The target, the energy transducer TonB from Salinimonas (possibly just one domain of it): MMLRKSAAMLTLFTLFPVIAATQYADVLVTPIDNASAVWQRASDNTPKYPVALAREGKRGCAVIRFVVSEEGEASDISVVESVPDVDMGREALKLIRHWEWVTKSNKTATAEDKTLRLDFCMGGSSVAEAHQRCMRQAEYRCSQ

The starting design, a 67-residue minibinder: MEEILEFKLPKGTVRAKKIDENTLEIIEAPDYPKEPIHLYEDDKLILASITDKDGNNIILQAEKIKQ

Predicted complex (target, then binder):
Amino acid sequence: MMLRKSAAMLTLFTLFPVIAATQYADVLVTPIDNASAVWQRASDNTPKYPVALAREGKRGCAVIRFVVSEEGEASDISVVESVPDVDMGREALKLIRHWEWVTKSNKTATAEDKTLRLDFCMGGSSVAEAHQRCMRQAEYRCSQ
Amino acid sequence: MEEILEFKLPKGTVRAKKIDENTLEIIEAPDYPKEPIHLYEDDKLILASITDKDGNNIILQAEKIKQ
């Protein structure tokens, strides 16, 4: 049996009464003008919700434009829309710049302009509810 | 100083060790992957963004109550 002292450690350092909470969140990635796309993300993992947004309860959306080179490297990354403020686009850009890209089946690797929309949603009593909030948010233009 | 934080969630308790000012290491989390995670803390709030075993986003939040 491993001896673990969780609550006792909280009483041994700076003590403030706390109210613990859990919120569910989602980051929905929507490609724009994707019908003839050459490049796709190497992974379909949902991005982690940025701490900088979560600490303020900030929700919203961003539209990001960039170029995927013929070598599969993203560059020229810029924020097209950022709602409710510039922080949303900044965090979306940080997520995107670390993504890896691979070609879709039967596509020749060529440079491609990409536009992605990211929706950031928080709240609800379940993962599914947070996802549905993002799906509903994505039904409208980000700058609306 | 060793800090261990406990977050009571509907699916179980997440326990994490503070390994530096801005980082937790999850040490007990039956339904969550073990990984270093970014911790945000100020005089009012403790917060971490984590994923469950299926990769879904969960925000752990503790508000500090002044006395």

The site on the target has three main parts. A largely hydrophobic loop (L15 to A20) runs into a strand (A21 to A25). A second loop carries P47, K48 and Y49, and the helix after it presents V51, A54 and R55. All structures and outcomes here are computed from models of the interface, and none is measured.

Each mutant is compared with the reference, the best design so far. Mutations always refer to the binder. The first reference is the starting design, which the prediction cannot place reliably on the target.

Swap in Y40Q+I65F and the binder ends up weaker in the prediction. A strand residue trades its aromatic ring for an amide, and a loop residue gains a ring. Neither design has a dependable placement, so contacts cannot explain the difference. The starting design remains the reference.

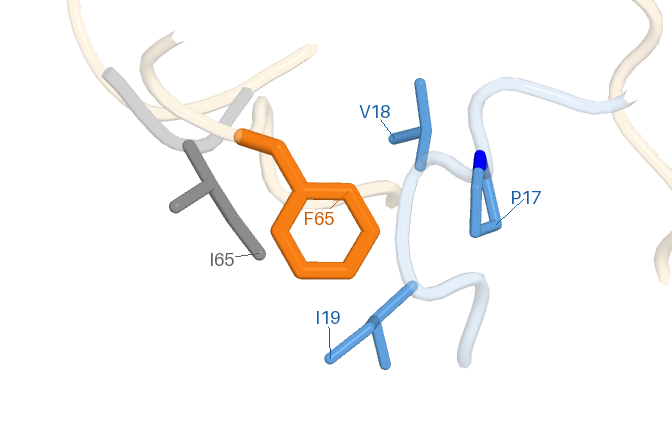
I65F near target P17, V18 and I19, with the old side chain gray, the new one orange and target residues blue. These views use one predicted model apiece and draw its polar contacts as dashes; a bond that most other predictions lack is treated as absent in the text.

For K8G+P33K+L47T, the verdict is a large predicted gain. The binder now takes up a defined position. Its T47, in the fifth strand, rests against V51, A54 and R55 of the target helix, where a short, partly polar side chain may fit more easily than leucine. Binder K33 only grazes target N45, and binder G8 makes no consistent contact. T47 is the most involved, but we cannot divide the credit. This mutant becomes the reference.

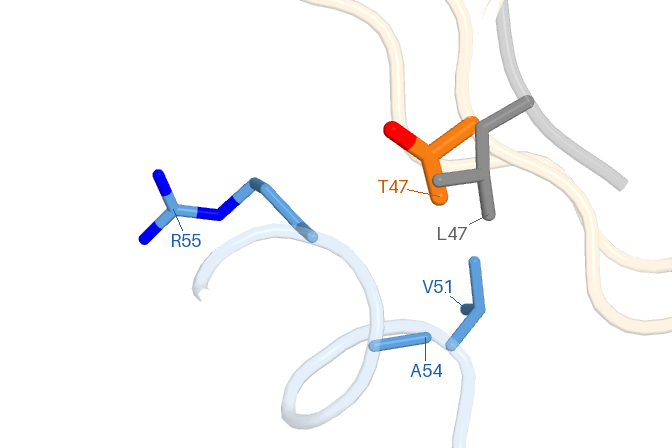
L47T with target V51, A54 and R55.

Judged against the reference, H38A+A48M has a firmer predicted hold. Histidine at binder position 38 only brushes target V51, whereas alanine sits snugly against it. Perhaps removing the polar ring lets two small nonpolar groups meet. Methionine at binder position 48 skims the same valine, as alanine does. Both mutations are carried forward.

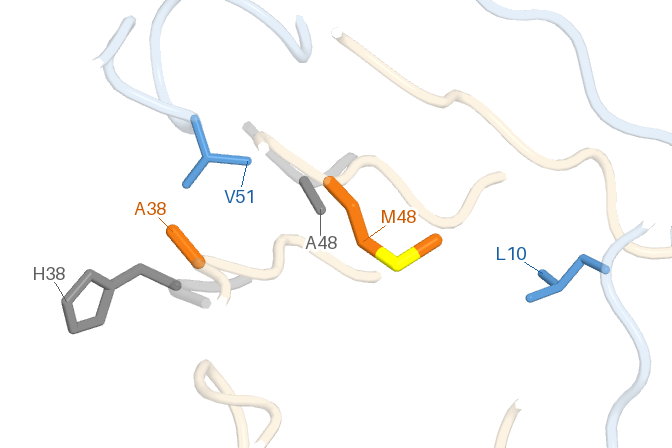
H38A and A48M with target L10 and V51.

The predicted affinity of P10L+A38V+M48R falls sharply. Locally, little looks amiss: leucine in the binder's loop makes fuller contact with target T22 and Y24 than proline does, and binder V38 still meets target V51. Binder R48 loses a marginal contact, while binder N56 gains one with target Y24. The whole binder moves, however, possibly because the loop loses proline's rigidity. Added contacts need not add up to a better interface, and we keep the reference.

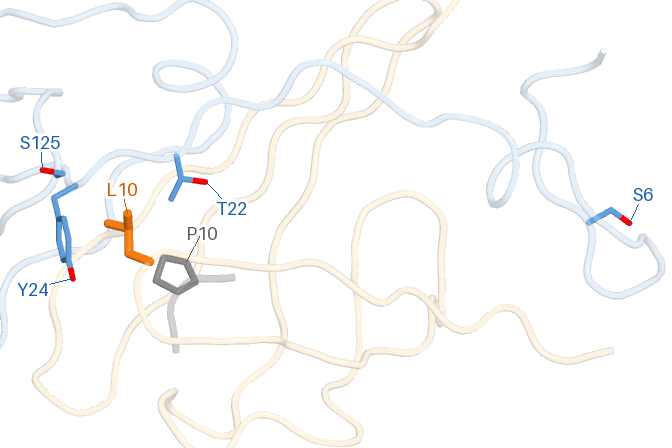
P10L with target S6, T22, Y24 and S125.

With P10E+L39S+S49L, we get a weaker binder in the model. Binder E10 retains only a faint contact with target Y24, and binder S39 loses leucine's light touch on target V51. At binder position 49, serine's hydrogen bond to the backbone of target Y49 gives way to nonpolar contact with that residue. Again the proline is replaced and the binder is repositioned, though any of the three changes could be responsible. The reference stands.

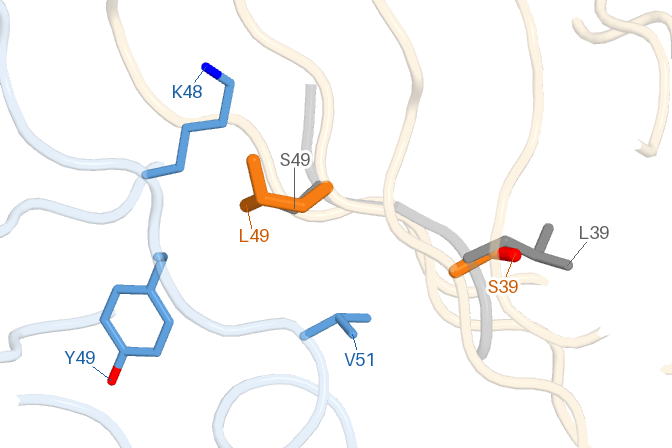
S49L and L39S with target K48, Y49 and V51.

E3T+I4H comes out neutral in the prediction. Both positions lie in the binder's first strand, at the fringe of the interface. Position 3 grazes target T14 before and after, and position 4 exchanges a faint contact with target L12 for equally faint ones with T11 and F13. Such glancing contacts probably contribute little. Neither mutation is kept.

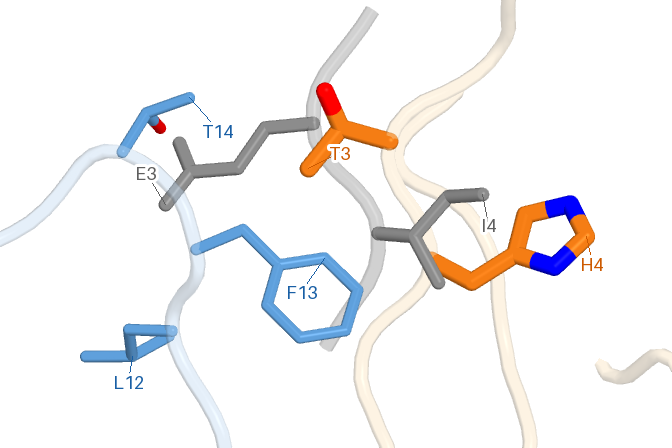
E3T and I4H with target L12, F13 and T14.

Against the reference, the modelled grip of E35W+I59V is far looser. In the reference, binder E35 reaches from a loop to form a salt bridge with target K48. Binder I59, in the sixth strand, pairs its backbone with target Q23 and sets its side chain among target A25, Y49, A54 and M122. Tryptophan cannot supply the charge, and valine offers one carbon fewer to that hydrophobic cluster. Either could explain why the mutant has no reliable placement, and it is dropped.

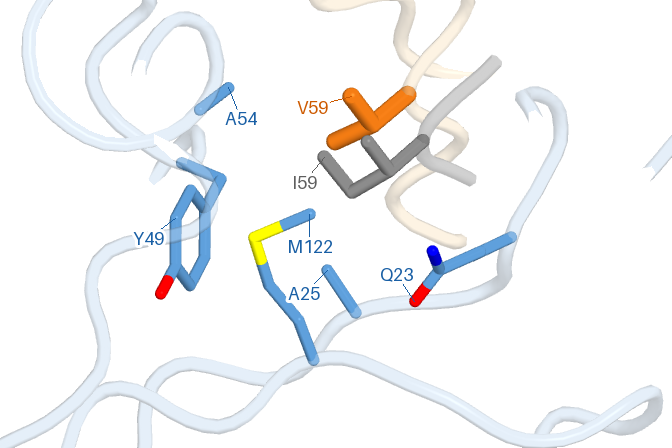
I59V with target Q23, A25, Y49, A54 and M122.

For L39W+N57S+Q67I, computed affinity drops steeply. No dependable complex emerges. Binder L39 and Q67 have little or no contact to lose, but binder N57 has a great deal. Its backbone pairs with target A25, it lies against target A25, K48 and Y49, and it hydrogen-bonds to the backbone of target P47 and Y49. Serine is probably too short to do the same, although the mutation is not tested alone. The reference is unchanged.

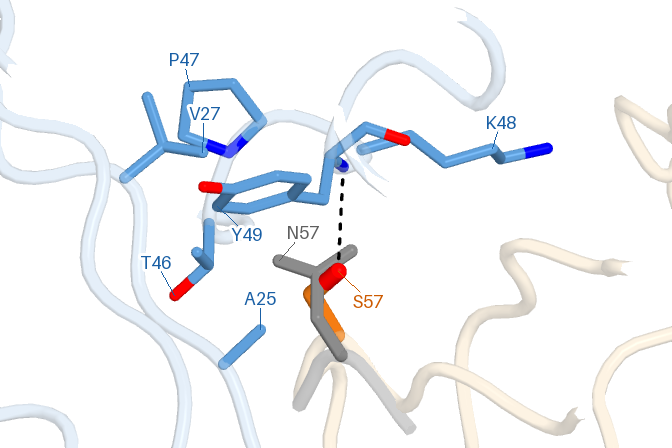
N57S with target A25, V27, T46, P47, K48 and Y49.

Introduce Y40V+S49Q and the predicted binding is stronger. Valine at binder position 40 keeps tyrosine's contacts with target V51 and R55. Binder Q49 gives up serine's hydrogen bond but lies along both target K48 and Y49, and binder N56 gains contact with target Y24. Glutamine may suit this spot because it is long enough to cover both residues while ending in a polar group. This is the new reference.

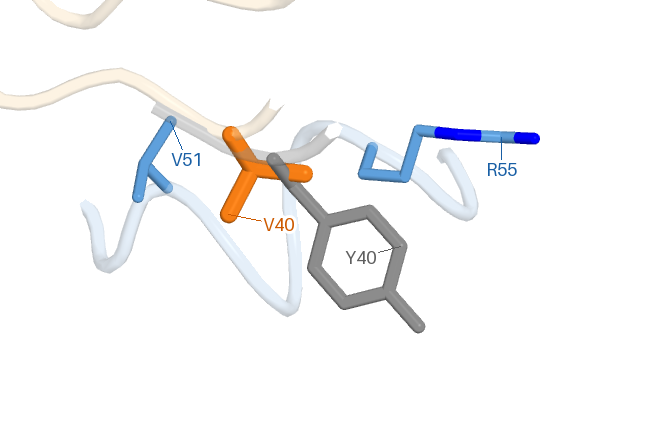
Y40V with target V51 and R55.

The verdict on L9F+D42W+A62L is a large predicted loss. The mutant cannot be placed with any certainty. In the reference, binder L9 skims target T22, binder D42 forms a salt bridge with target R55, and binder A62 sits against target A20. All three side chains grow and one loses its charge, so crowding and the missing salt bridge are both plausible causes. We discard the mutant.

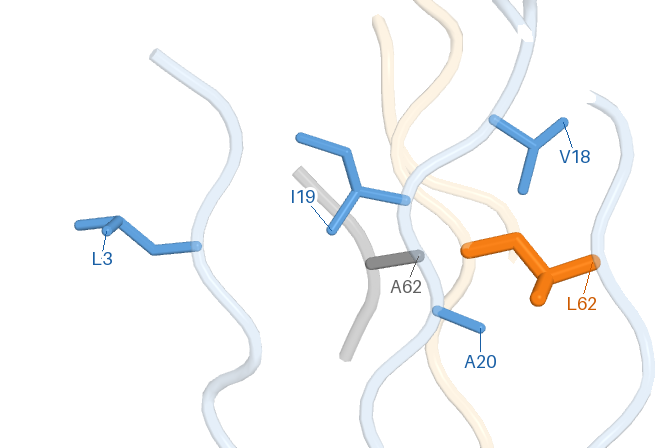
A62L with target L3, V18, I19 and A20.

Compared with the reference, E35L+L39I+Q67L is expected to hold far more loosely. Once more there is no well-defined complex. Binder L39 only brushes target V51, and binder Q67 only brushes target F16 and P17. The clearest casualty is the salt bridge from binder E35 to target K48. Two different hydrophobic replacements of E35 now accompany large losses, which suggests that its charge matters. The reference stays.

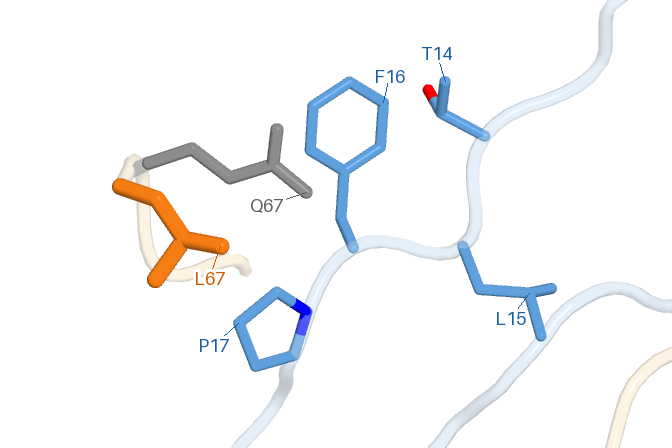
Q67L with target T14, L15, F16 and P17.

Predicted affinity decreases greatly with I59L+Q61M. Both sixth-strand residues keep their backbone pairing, with target Q23 and A21 respectively. But binder L59 touches target Q23 and Y49 while losing M122, and binder M61 lacks glutamine's hydrogen bond to the backbone of target R55.

The binder also settles differently. Its V40, L45 and T47 gain hydrogen bonds to target R55, while its A38, T47 and N56 lose contact with target V51, A54 and Y24 respectively. The new bonds apparently do not make up for the disturbed fit, and neither mutation is retained.

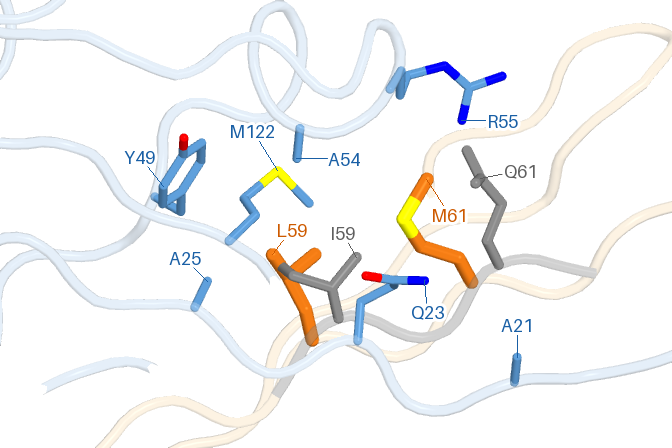
I59L and Q61M with target A21, Q23, A25, Y49, A54, R55 and M122.

Swap in D42N+I59L+I65L and the modelled binder ends up much weaker. These changes look conservative, yet no trustworthy placement survives. Asparagine removes the charge that pairs binder D42 with target R55. Binder I65 normally bonds to target P17 backbone to backbone and covers target P17, V18 and I19. Leucine has isoleucine's size but branches farther from the backbone, so it may fit less well at both 59 and 65. We keep the reference.

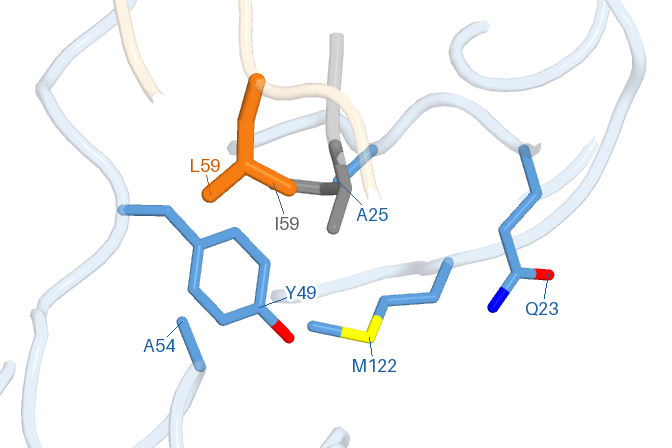
I59L with target Q23, A25, Y49, A54 and M122.

For Q49S+N57Y+E63D, the computed verdict is a heavy loss. This mutant also lacks a reliable position. Serine at binder position 49 works in earlier references, so it is an unlikely sole cause. Binder E63 pairs its backbone with target I19, and aspartate is generally less comfortable in a strand. Tyrosine replaces the compact amide of binder N57 with a bulky ring. Smaller and larger replacements at 57 both appear in poor mutants, suggesting a need for asparagine's particular geometry. Nothing is carried forward.

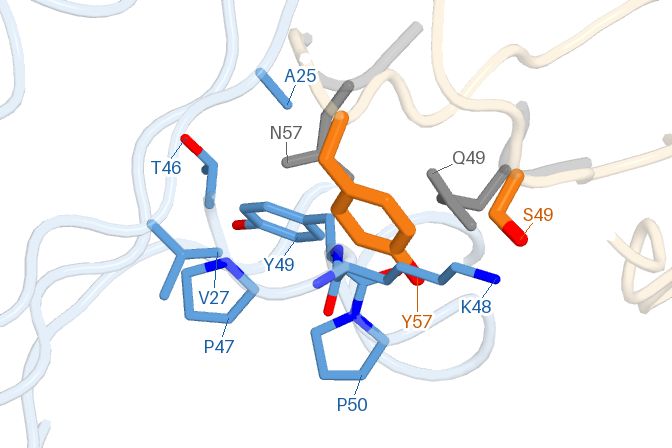
N57Y and Q49S, with the mutant laid onto the reference's pose, beside target A25, V27, T46, P47, K48, Y49 and P50.

Judged against the reference, I26P+D31G+V40Y holds more firmly in the prediction. Tyrosine returns to binder position 40 and touches target A52 as well as V51 and R55, although binder N56 loses contact with target Y24. Binder positions 26 and 31 have no regular contact before or after, so any effect is presumably through the fold. Improved mutants now include both Y40V and its reversal, a reminder that a mutation can simply travel with helpful partners. This becomes the reference.

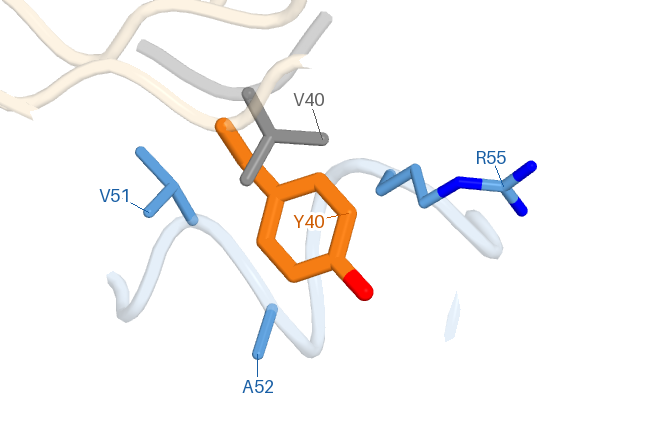
V40Y with target V51, A52 and R55.

The predicted affinity of A16F+L39F+M48A increases. Binder position 16 stays away from the target, and binder positions 39 and 48 still only graze target V51. The binder does reseat itself: its I58 gains contact with target T22, its L60 and Y40 lose contact with target T22 and V51 respectively, and its Q61 loses the hydrogen bond to target R55. These contacts do not explain the gain, which might arise from packing within the binder. We adopt this mutant as the reference.

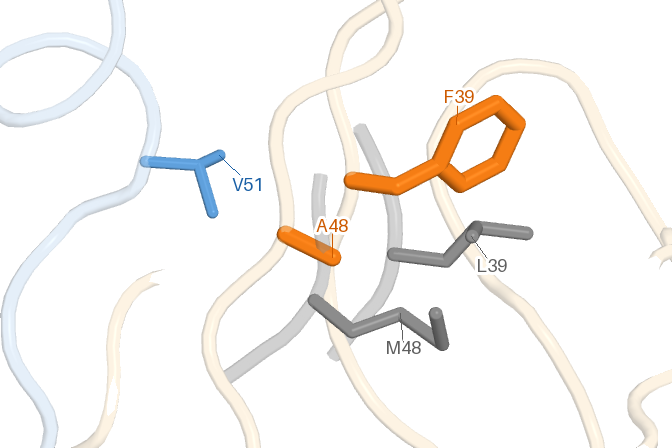
M48A and L39F with target V51.

Put in E3A+F7V and the binder is predicted to be far weaker. Locally the changes are small: binder A3 now brushes target T14, binder V7 brushes target A20 as well as V18, and binder I4 gains contact with target F13. Farther off, binder A38 loses target V51, and binder N57 loses both its contact and its hydrogen bond with target Y49. The phenylalanine may brace the binder in a way that valine cannot. The reference stands.

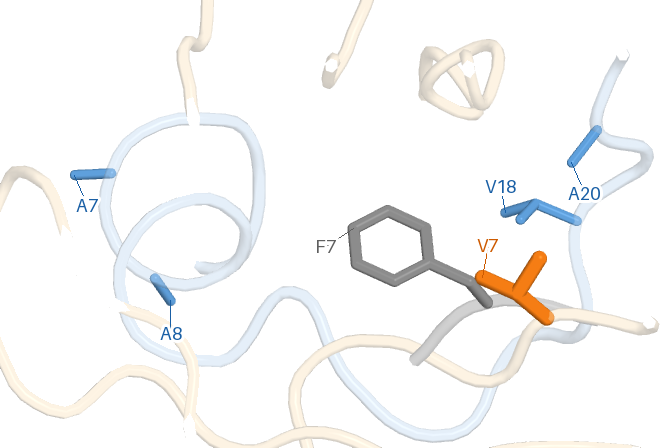
F7V with target A7, A8, V18 and A20.

The best design overall is therefore the one reached with A16F+L39F+M48A. It has a confidently modelled interface and is predicted to bind far better than the start. Positions 40 and 48 are back to their original residues, so the net change is K8G+A16F+I26P+D31G+P33K+H38A+L39F+L47T+S49Q.

Its sequence: MEEILEFGLPKGTVRFKKIDENTLEPIEAPGYKKEPIAFYEDDKLITAQITDKDGNNIILQAEKIKQ

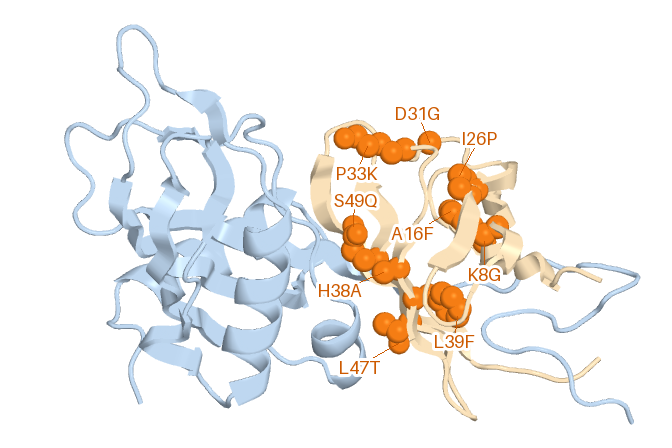
The final complex, with the target pale blue, the binder pale orange and side chains that differ from the start as orange spheres.

What does this target want? Above all, the predictions favor a binder strand that pairs with the target's own. Binder N57, I59 and Q61 make backbone hydrogen bonds to target A25, Q23 and A21, and binder G8 adds one to target V18. Position 57 favors asparagine, which also bonds to the backbone of target P47 and Y49. Position 59 favors isoleucine, set among target A25, Y49, A54 and M122. Position 62 does well with a small alanine against target V18 and A20.

Facing the target helix, the models favor compact side chains at binder positions 38 and 47, with alanine against V51 and threonine against A54 and R55. Binder position 40 accepts valine or tyrosine, and the tyrosine hydrogen-bonds to target R55 in the final design. Target K48 is met by an acid at binder position 35, a long polar glutamine at 49 and a hydrogen bond from binder T51. An acid at binder position 42 also appears favored, though its salt bridge to target R55 is seen only in earlier references.

The predictions argue against neutralizing those acids, resizing binder N57, or exchanging binder I59 for even a close relative. They also discourage replacing binder F7 or P10, however light their contacts look. Since every mutant changes several residues at once, each of these preferences remains an inference.